The surface of the flagellar protein FliT covered by this nanobody was helical, with a patch of leucine, isoleucine and alanine side chains set among polar residues and several glutamates.

The target sequence was: MSVVKELYIATQSLYEHAKKPLPKEDDARDQFIAIIDLELEYRAALIEQIERENLTAGEKKLGDELIKLNTKLNARLEVIQAEIQANLSELKVKKQTHKKYENPYDGPTTDGVFFDKRGV

The starting nanobody sequence was: QLQLVESGGGLVQAGGSLRLSCTASGSAHQMGWFRQGPGKEREFVASIAQPDGHTYYADSVKGRFTISRDNAKNTLYLQMNSLKSEDTAVYYCAALTMDSWGSLYLHWGKGTRVTVSS

Residues were numbered sequentially along each chain, not by an antibody convention. All structures and outcomes were computed: each verdict came from a predicted interface, not from an experiment. Every design was made from, and compared with, the best sequence up to that point, called the parent sequence.

The first design, M to V at position 98, left predicted affinity about the same. Methionine had rested against target I9 and S13, whereas the shorter valine only grazed S13, suggesting that the methionine's packing contributed little. The substitution was not kept.

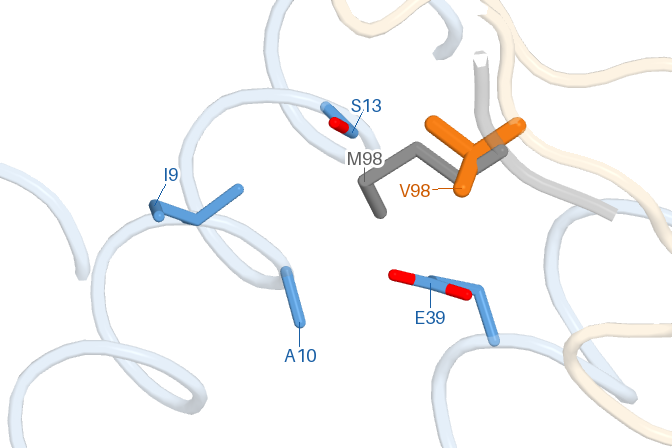
M to V at position 98 is shown near target I9 and S13, with the old side chain gray, the new one orange and target residues blue. Here and below, any dashes link polar atoms that lie close in one sampled model; the description keeps to bonds found in a majority of the models.

Combining S to K at position 47 with D to N at position 52 also made little difference in silico. Serine had only brushed target L38 and E41; lysine packed against both and hydrogen-bonded to the L38 backbone, while binder N52 stayed marginal. The nanobody shifted, gaining some contacts and losing others, which may have cancelled out. Neither substitution was retained.

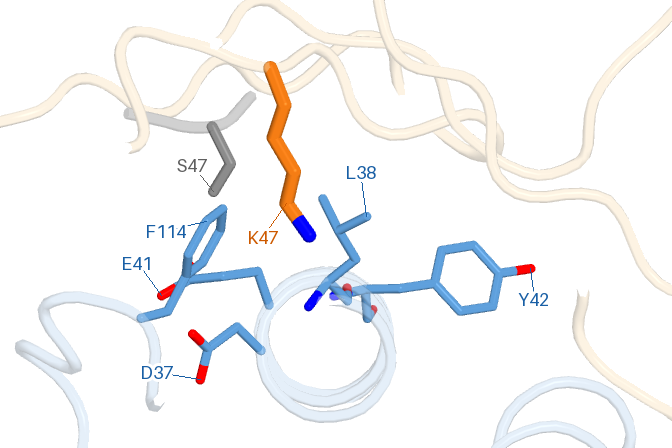
S to K at position 47 is shown with target L38 and E41.

With L to M at position 96 and L to G at position 106, predicted affinity fell sharply. Binder L96 had covered target I35, L38 and E39, and binder L106 had met target Q31 and I35; the variant could not be placed reliably. Lost hydrophobic packing was a plausible cause, although the substitutions were not separated.

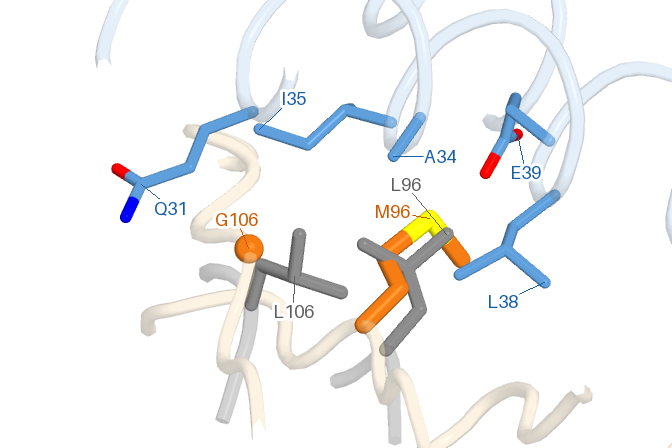
L to M at position 96 and L to G at position 106 appear with target Q31, I35 and L38.

The design carrying S to N at position 47 underperformed badly in silico. No dependable binding orientation emerged, even though serine had made only glancing contact with target L38 and E41. The contacts did not explain this, particularly as the larger lysine had been accommodated earlier.

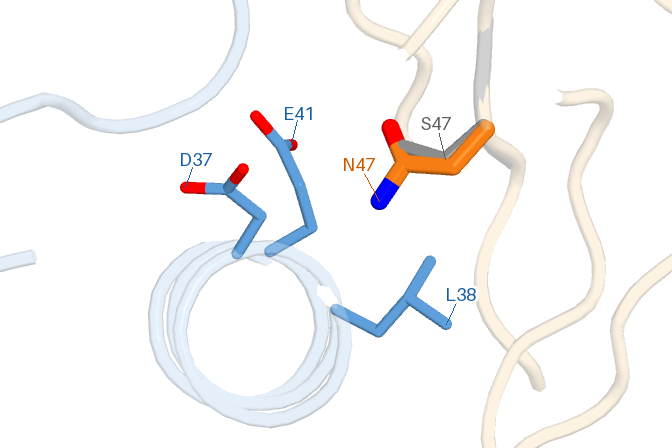
S to N at position 47 is laid onto the parent's pose beside target D37, L38 and E41.

Substituting D to L at position 52 lowered predicted affinity. Aspartate had lain at the fringe of target A45 and Q49, and leucine packed against Q49 as the nanobody moved. The added contact brought no net benefit, for reasons that remained unclear.

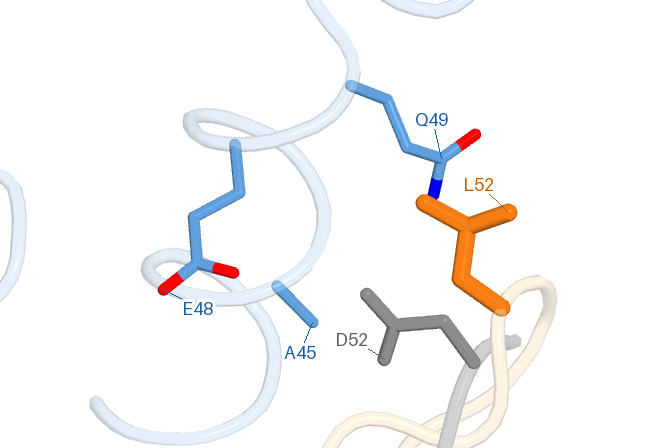
D to L at position 52 is shown with target A45, E48 and Q49.

G to K at position 32 was predicted to be very harmful. Glycine had made no persistent target contact, yet with lysine the arrangement of the complex became uncertain. There may have been no room for a long, charged side chain at this site.

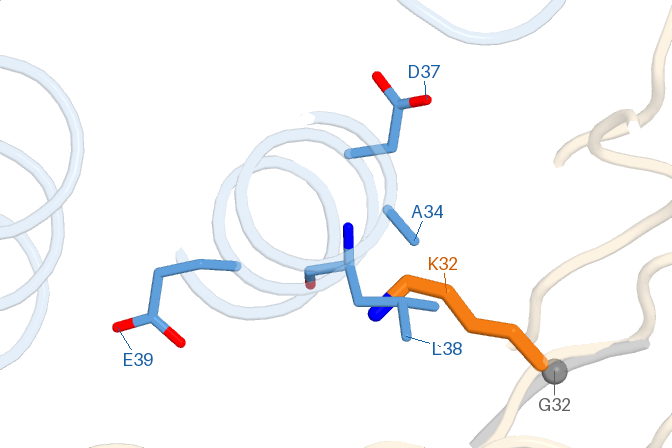
G to K at position 32 is overlaid on the parent's pose near target A34, D37 and L38.

When Q to K at position 30 accompanied M to V at position 98, the modelled interface deteriorated greatly. Glutamine had packed against target L38 and hydrogen-bonded to its backbone, and the variant had no reliable placement. Because valine alone had been harmless, suspicion fell on the lysine, whose charge may have been ill suited to a spot against leucine.

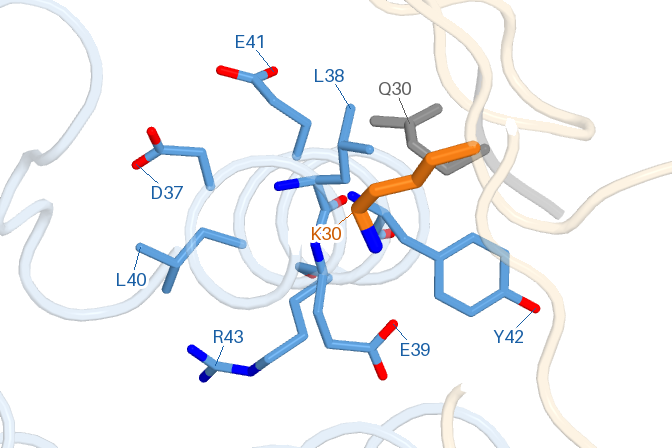
Q to K at position 30 is laid onto the parent's pose among target L38, E41 and Y42.

Pairing S to V at position 47 with L to F at position 96 gave much lower predicted affinity. The pair altered a marginal contact together with the leucine lying on target I35, L38 and E39, and no trustworthy complex resulted. This design alone could not assign responsibility.

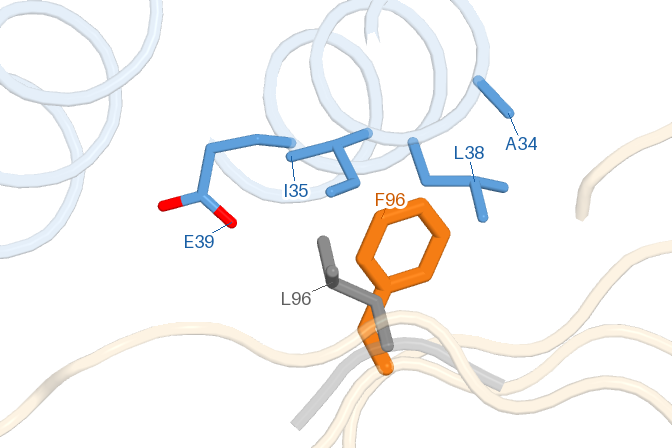
L to F at position 96 is superimposed on the parent's pose with target I35, L38 and E39.

D to G at position 52, together with L to F at position 104, underperformed by a wide margin in silico. Binder L104 had sat against target S13, I35 and E39, while binder D52 had been peripheral. The new geometry was too uncertain to interpret, and either a more flexible loop or the bulkier ring could have contributed.

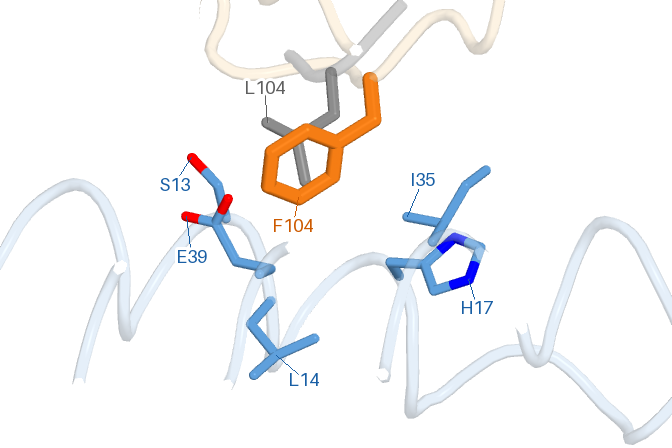
L to F at position 104 is shown with target S13, I35 and E39.

On its own, L to F at position 96 caused a steep fall in predicted affinity. The leucine's fit against target I35, L38 and E39 gave way to an ill-defined complex, so this substitution was sufficient for the kind of loss seen when it was paired with valine at position 47. The site appeared to select for shape as well as hydrophobicity.

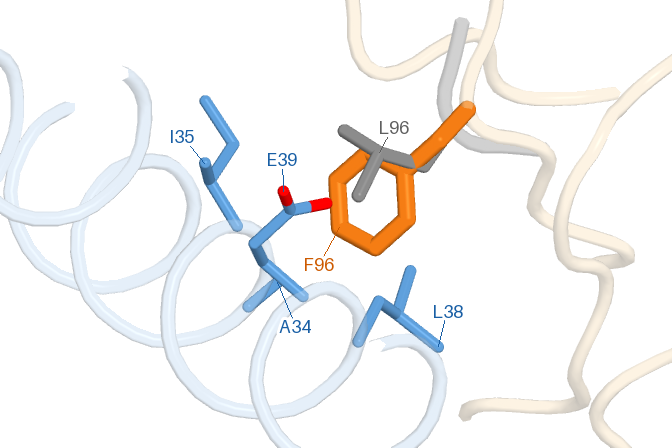
L to F at position 96 is laid onto the parent's pose beside target A34, I35, L38 and E39.

The modelled interface deteriorated severely with H to Y at position 29. Histidine had hydrogen-bonded to target E39 and leaned on target Y42, but the tyrosine variant found no convincing orientation. Tyrosine is longer and holds its hydrogen-bond donor farther out, so it probably could not reproduce that geometry.

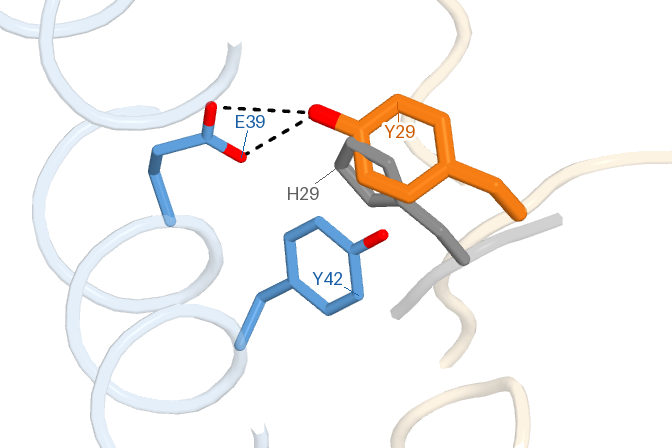
H to Y at position 29 is shown with target E39 and Y42.

L to Y at position 104 was predicted to be harmless, though no better. Tyrosine preserved the packing against target S13, I35 and E39, reached target L14 and H17, and hydrogen-bonded to E39 and the L14 backbone. Meanwhile binder M98 lost its packing with target I9 and S13. That loss, or the cost of burying a hydroxyl group, may have offset the gains, and the starting nanobody remained the parent sequence.

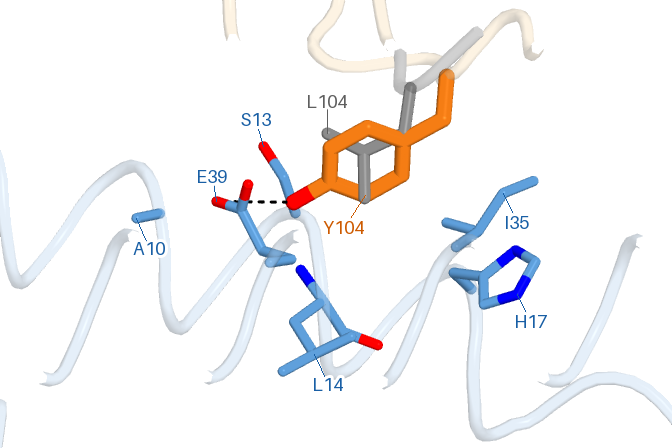
L to Y at position 104 appears among target S13, L14, H17, I35 and E39.

With Q to L at position 30, predicted affinity rose. Leucine gave up the hydrogen bond to the backbone of target L38 but extended the packing from L38 to target E41 and Y42. Elsewhere, binder L106 reached target L38, binder D52 settled against target Q49, and a close approach of like charges between binder E41 and target D30 disappeared. A nonpolar side chain seemed a better match for a site lined by leucine, an aromatic ring and the aliphatic part of glutamate. This design became the parent sequence.

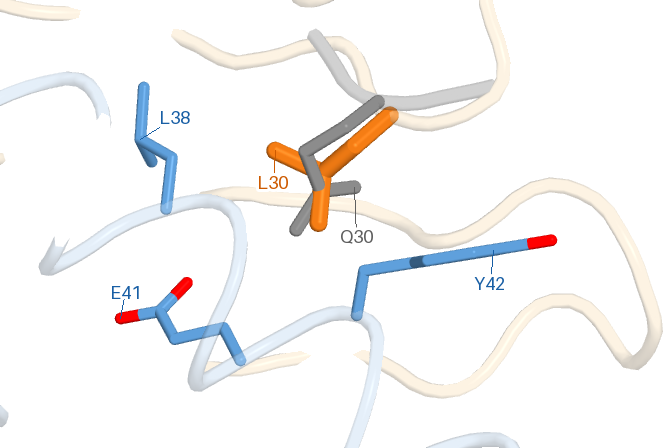
Q to L at position 30 is shown with target L38, E41 and Y42.

H to I at position 54 underperformed this new parent in silico. Histidine had rested on target A45, and isoleucine additionally touched target L46 and Q49. However, the nanobody shifted and brought binder D52 near target E6, a repulsion that may have outweighed the broader packing.

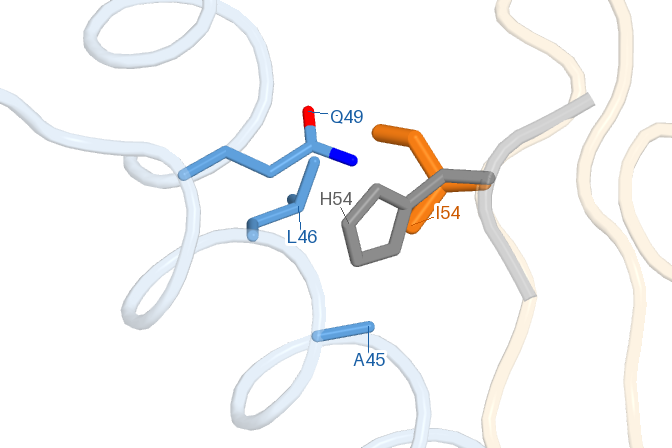
H to I at position 54 is shown with target A45, L46 and Q49, with the old binder laid onto the new pose.

Predicted affinity was far lower after L to Y at position 30 and M to F at position 98. Leucine had fitted against target L38, E41 and Y42, and methionine against target I9 and S13; with both made aromatic, no binding mode was well supported. Crowding was plausible, but could not be traced to either ring.

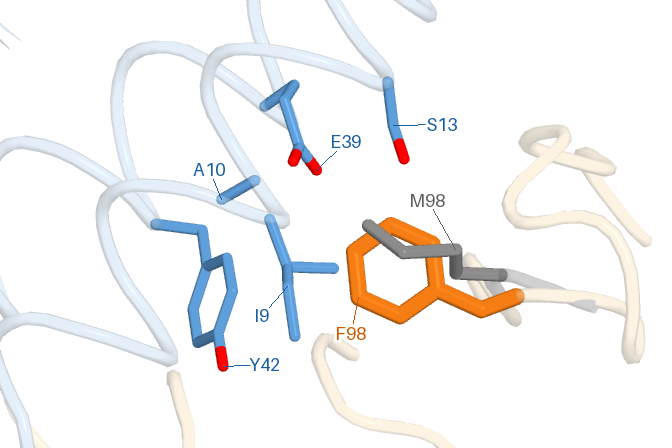
M to F at position 98 appears beside target I9, A10 and S13.

H to S at position 54 was predicted to be harmful. The small serine scarcely reached target A45, on which histidine had packed, and the nanobody again moved. Taken with the isoleucine result, this suggested that histidine helped to set the binder's orientation.

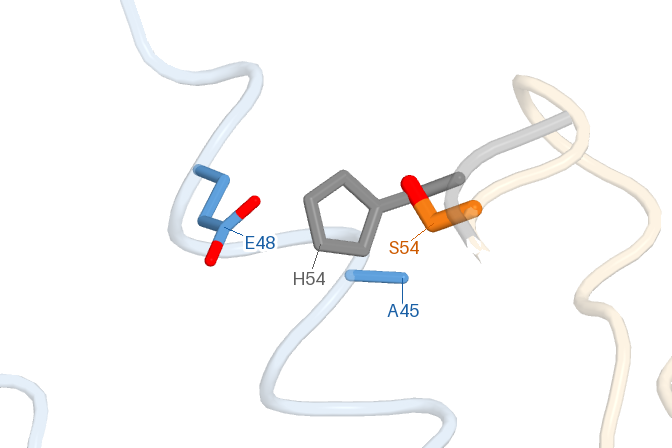
H to S at position 54 is shown with target A45 and E48.

G to D at position 102 made the modelled interface deteriorate markedly. The glycine backbone had hydrogen-bonded to target S13, whereas aspartate merely packed against it. In the displaced complex, binder L30 lost target E41, binder L106 lost target L38, and binder D52 left target Q49 and approached the like-charged target E6. New packing by binder F44 did not compensate. Glycine probably allowed a loop conformation or a closeness of approach that aspartate could not.

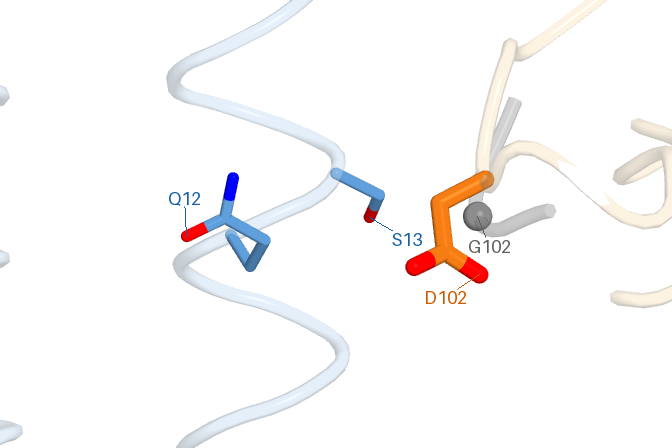
G to D at position 102 is shown with target Q12 and S13.

The design with Y to R at position 56 outperformed the parent sequence in silico. Tyrosine had lain against target E41 and K117; arginine kept the E41 packing and added a salt bridge to it. Charge complementarity was the likely benefit, even though binder E41 again came close to target D30. The substitution was carried forward alongside binder L30.

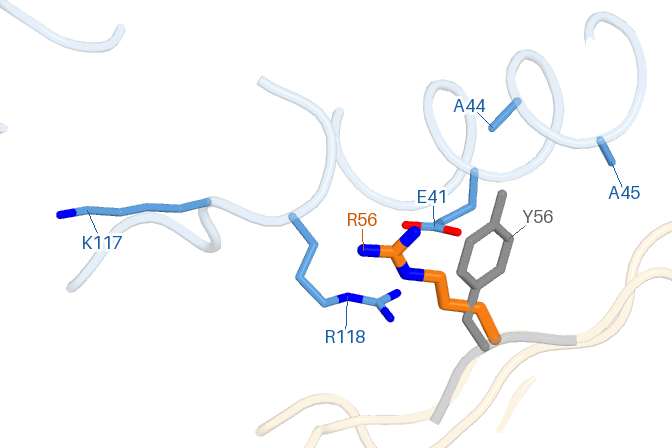
Y to R at position 56 appears with target E41, A45 and K117.

R to K at position 56 combined with M to R at position 98 improved the modelled interface further. Lysine maintained the packing and salt bridge with target E41. Where methionine had simply touched target I9 and S13, arginine packed along target I9, A10 and S13, hydrogen-bonded to S13, and formed salt bridges with target E6 and E39. Its aliphatic stem and charged tip appeared well matched to a nonpolar patch flanked by acids, although neither substitution was tested alone and the gain belonged to the pair. Both were kept.

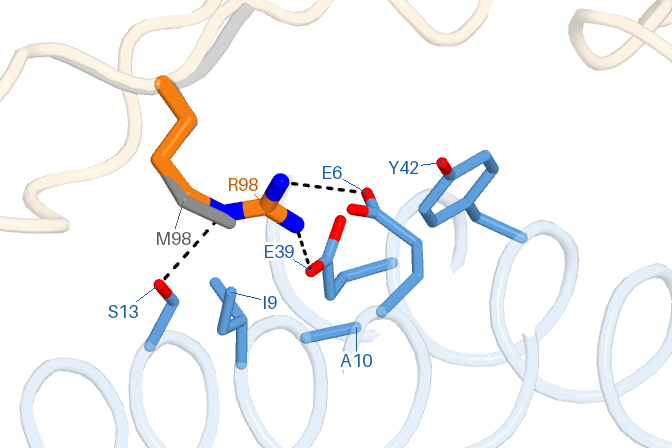
M to R at position 98 is shown with target E6, I9, A10, S13 and E39.

The best design overall thus carried Q to L at position 30, Y to K at position 56 and M to R at position 98. Its predicted affinity was far higher than that of the starting nanobody, and its interface was modelled with confidence.

Its sequence was: QLQLVESGGGLVQAGGSLRLSCTASGSAHLMGWFRQGPGKEREFVASIAQPDGHTKYADSVKGRFTISRDNAKNTLYLQMNSLKSEDTAVYYCAALTRDSWGSLYLHWGKGTRVTVSS

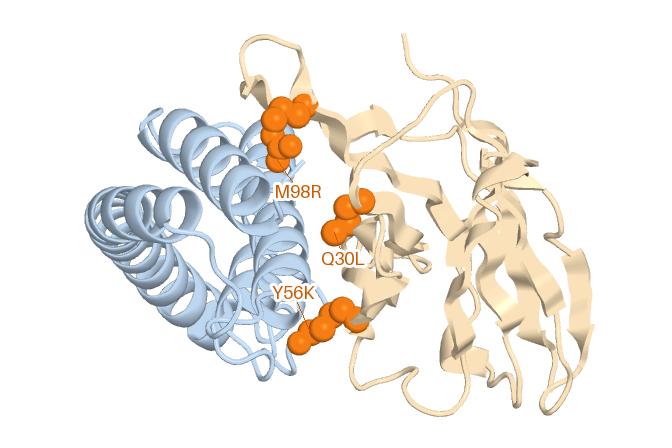
The whole final complex is shown with the target pale blue, the binder pale orange and the side chains that differ from the start as orange spheres.

Taken together, the predictions favored a binder that covered the hydrophobic patch around target I35 and L38 with aliphatic side chains, here leucines at positions 30, 96, 104 and 106. Around this core they favored long, positively charged residues facing the target's glutamates: arginine or lysine at position 56 for E41 and, in company with that lysine, arginine at position 98 for E6 and E39. They also favored retaining binder H29 against target E39 and Y42, binder H54 against target A45 and E48, and binder G102 for its backbone hydrogen bond to target S13.

The single substitutions to avoid, by the same predictions, were phenylalanine at binder position 96, tyrosine at 29, lysine at 32, asparagine at 47, leucine at 52, isoleucine or serine at 54, and aspartate at 102. Lysine or tyrosine at position 30 and glycine at 106 were among those disfavored only in combinations. Tyrosine was tolerated at position 104, but additional contacts were not in themselves enough to raise predicted affinity; the gains came where side chains matched the local shape and charge of the target while leaving the nanobody's orientation intact.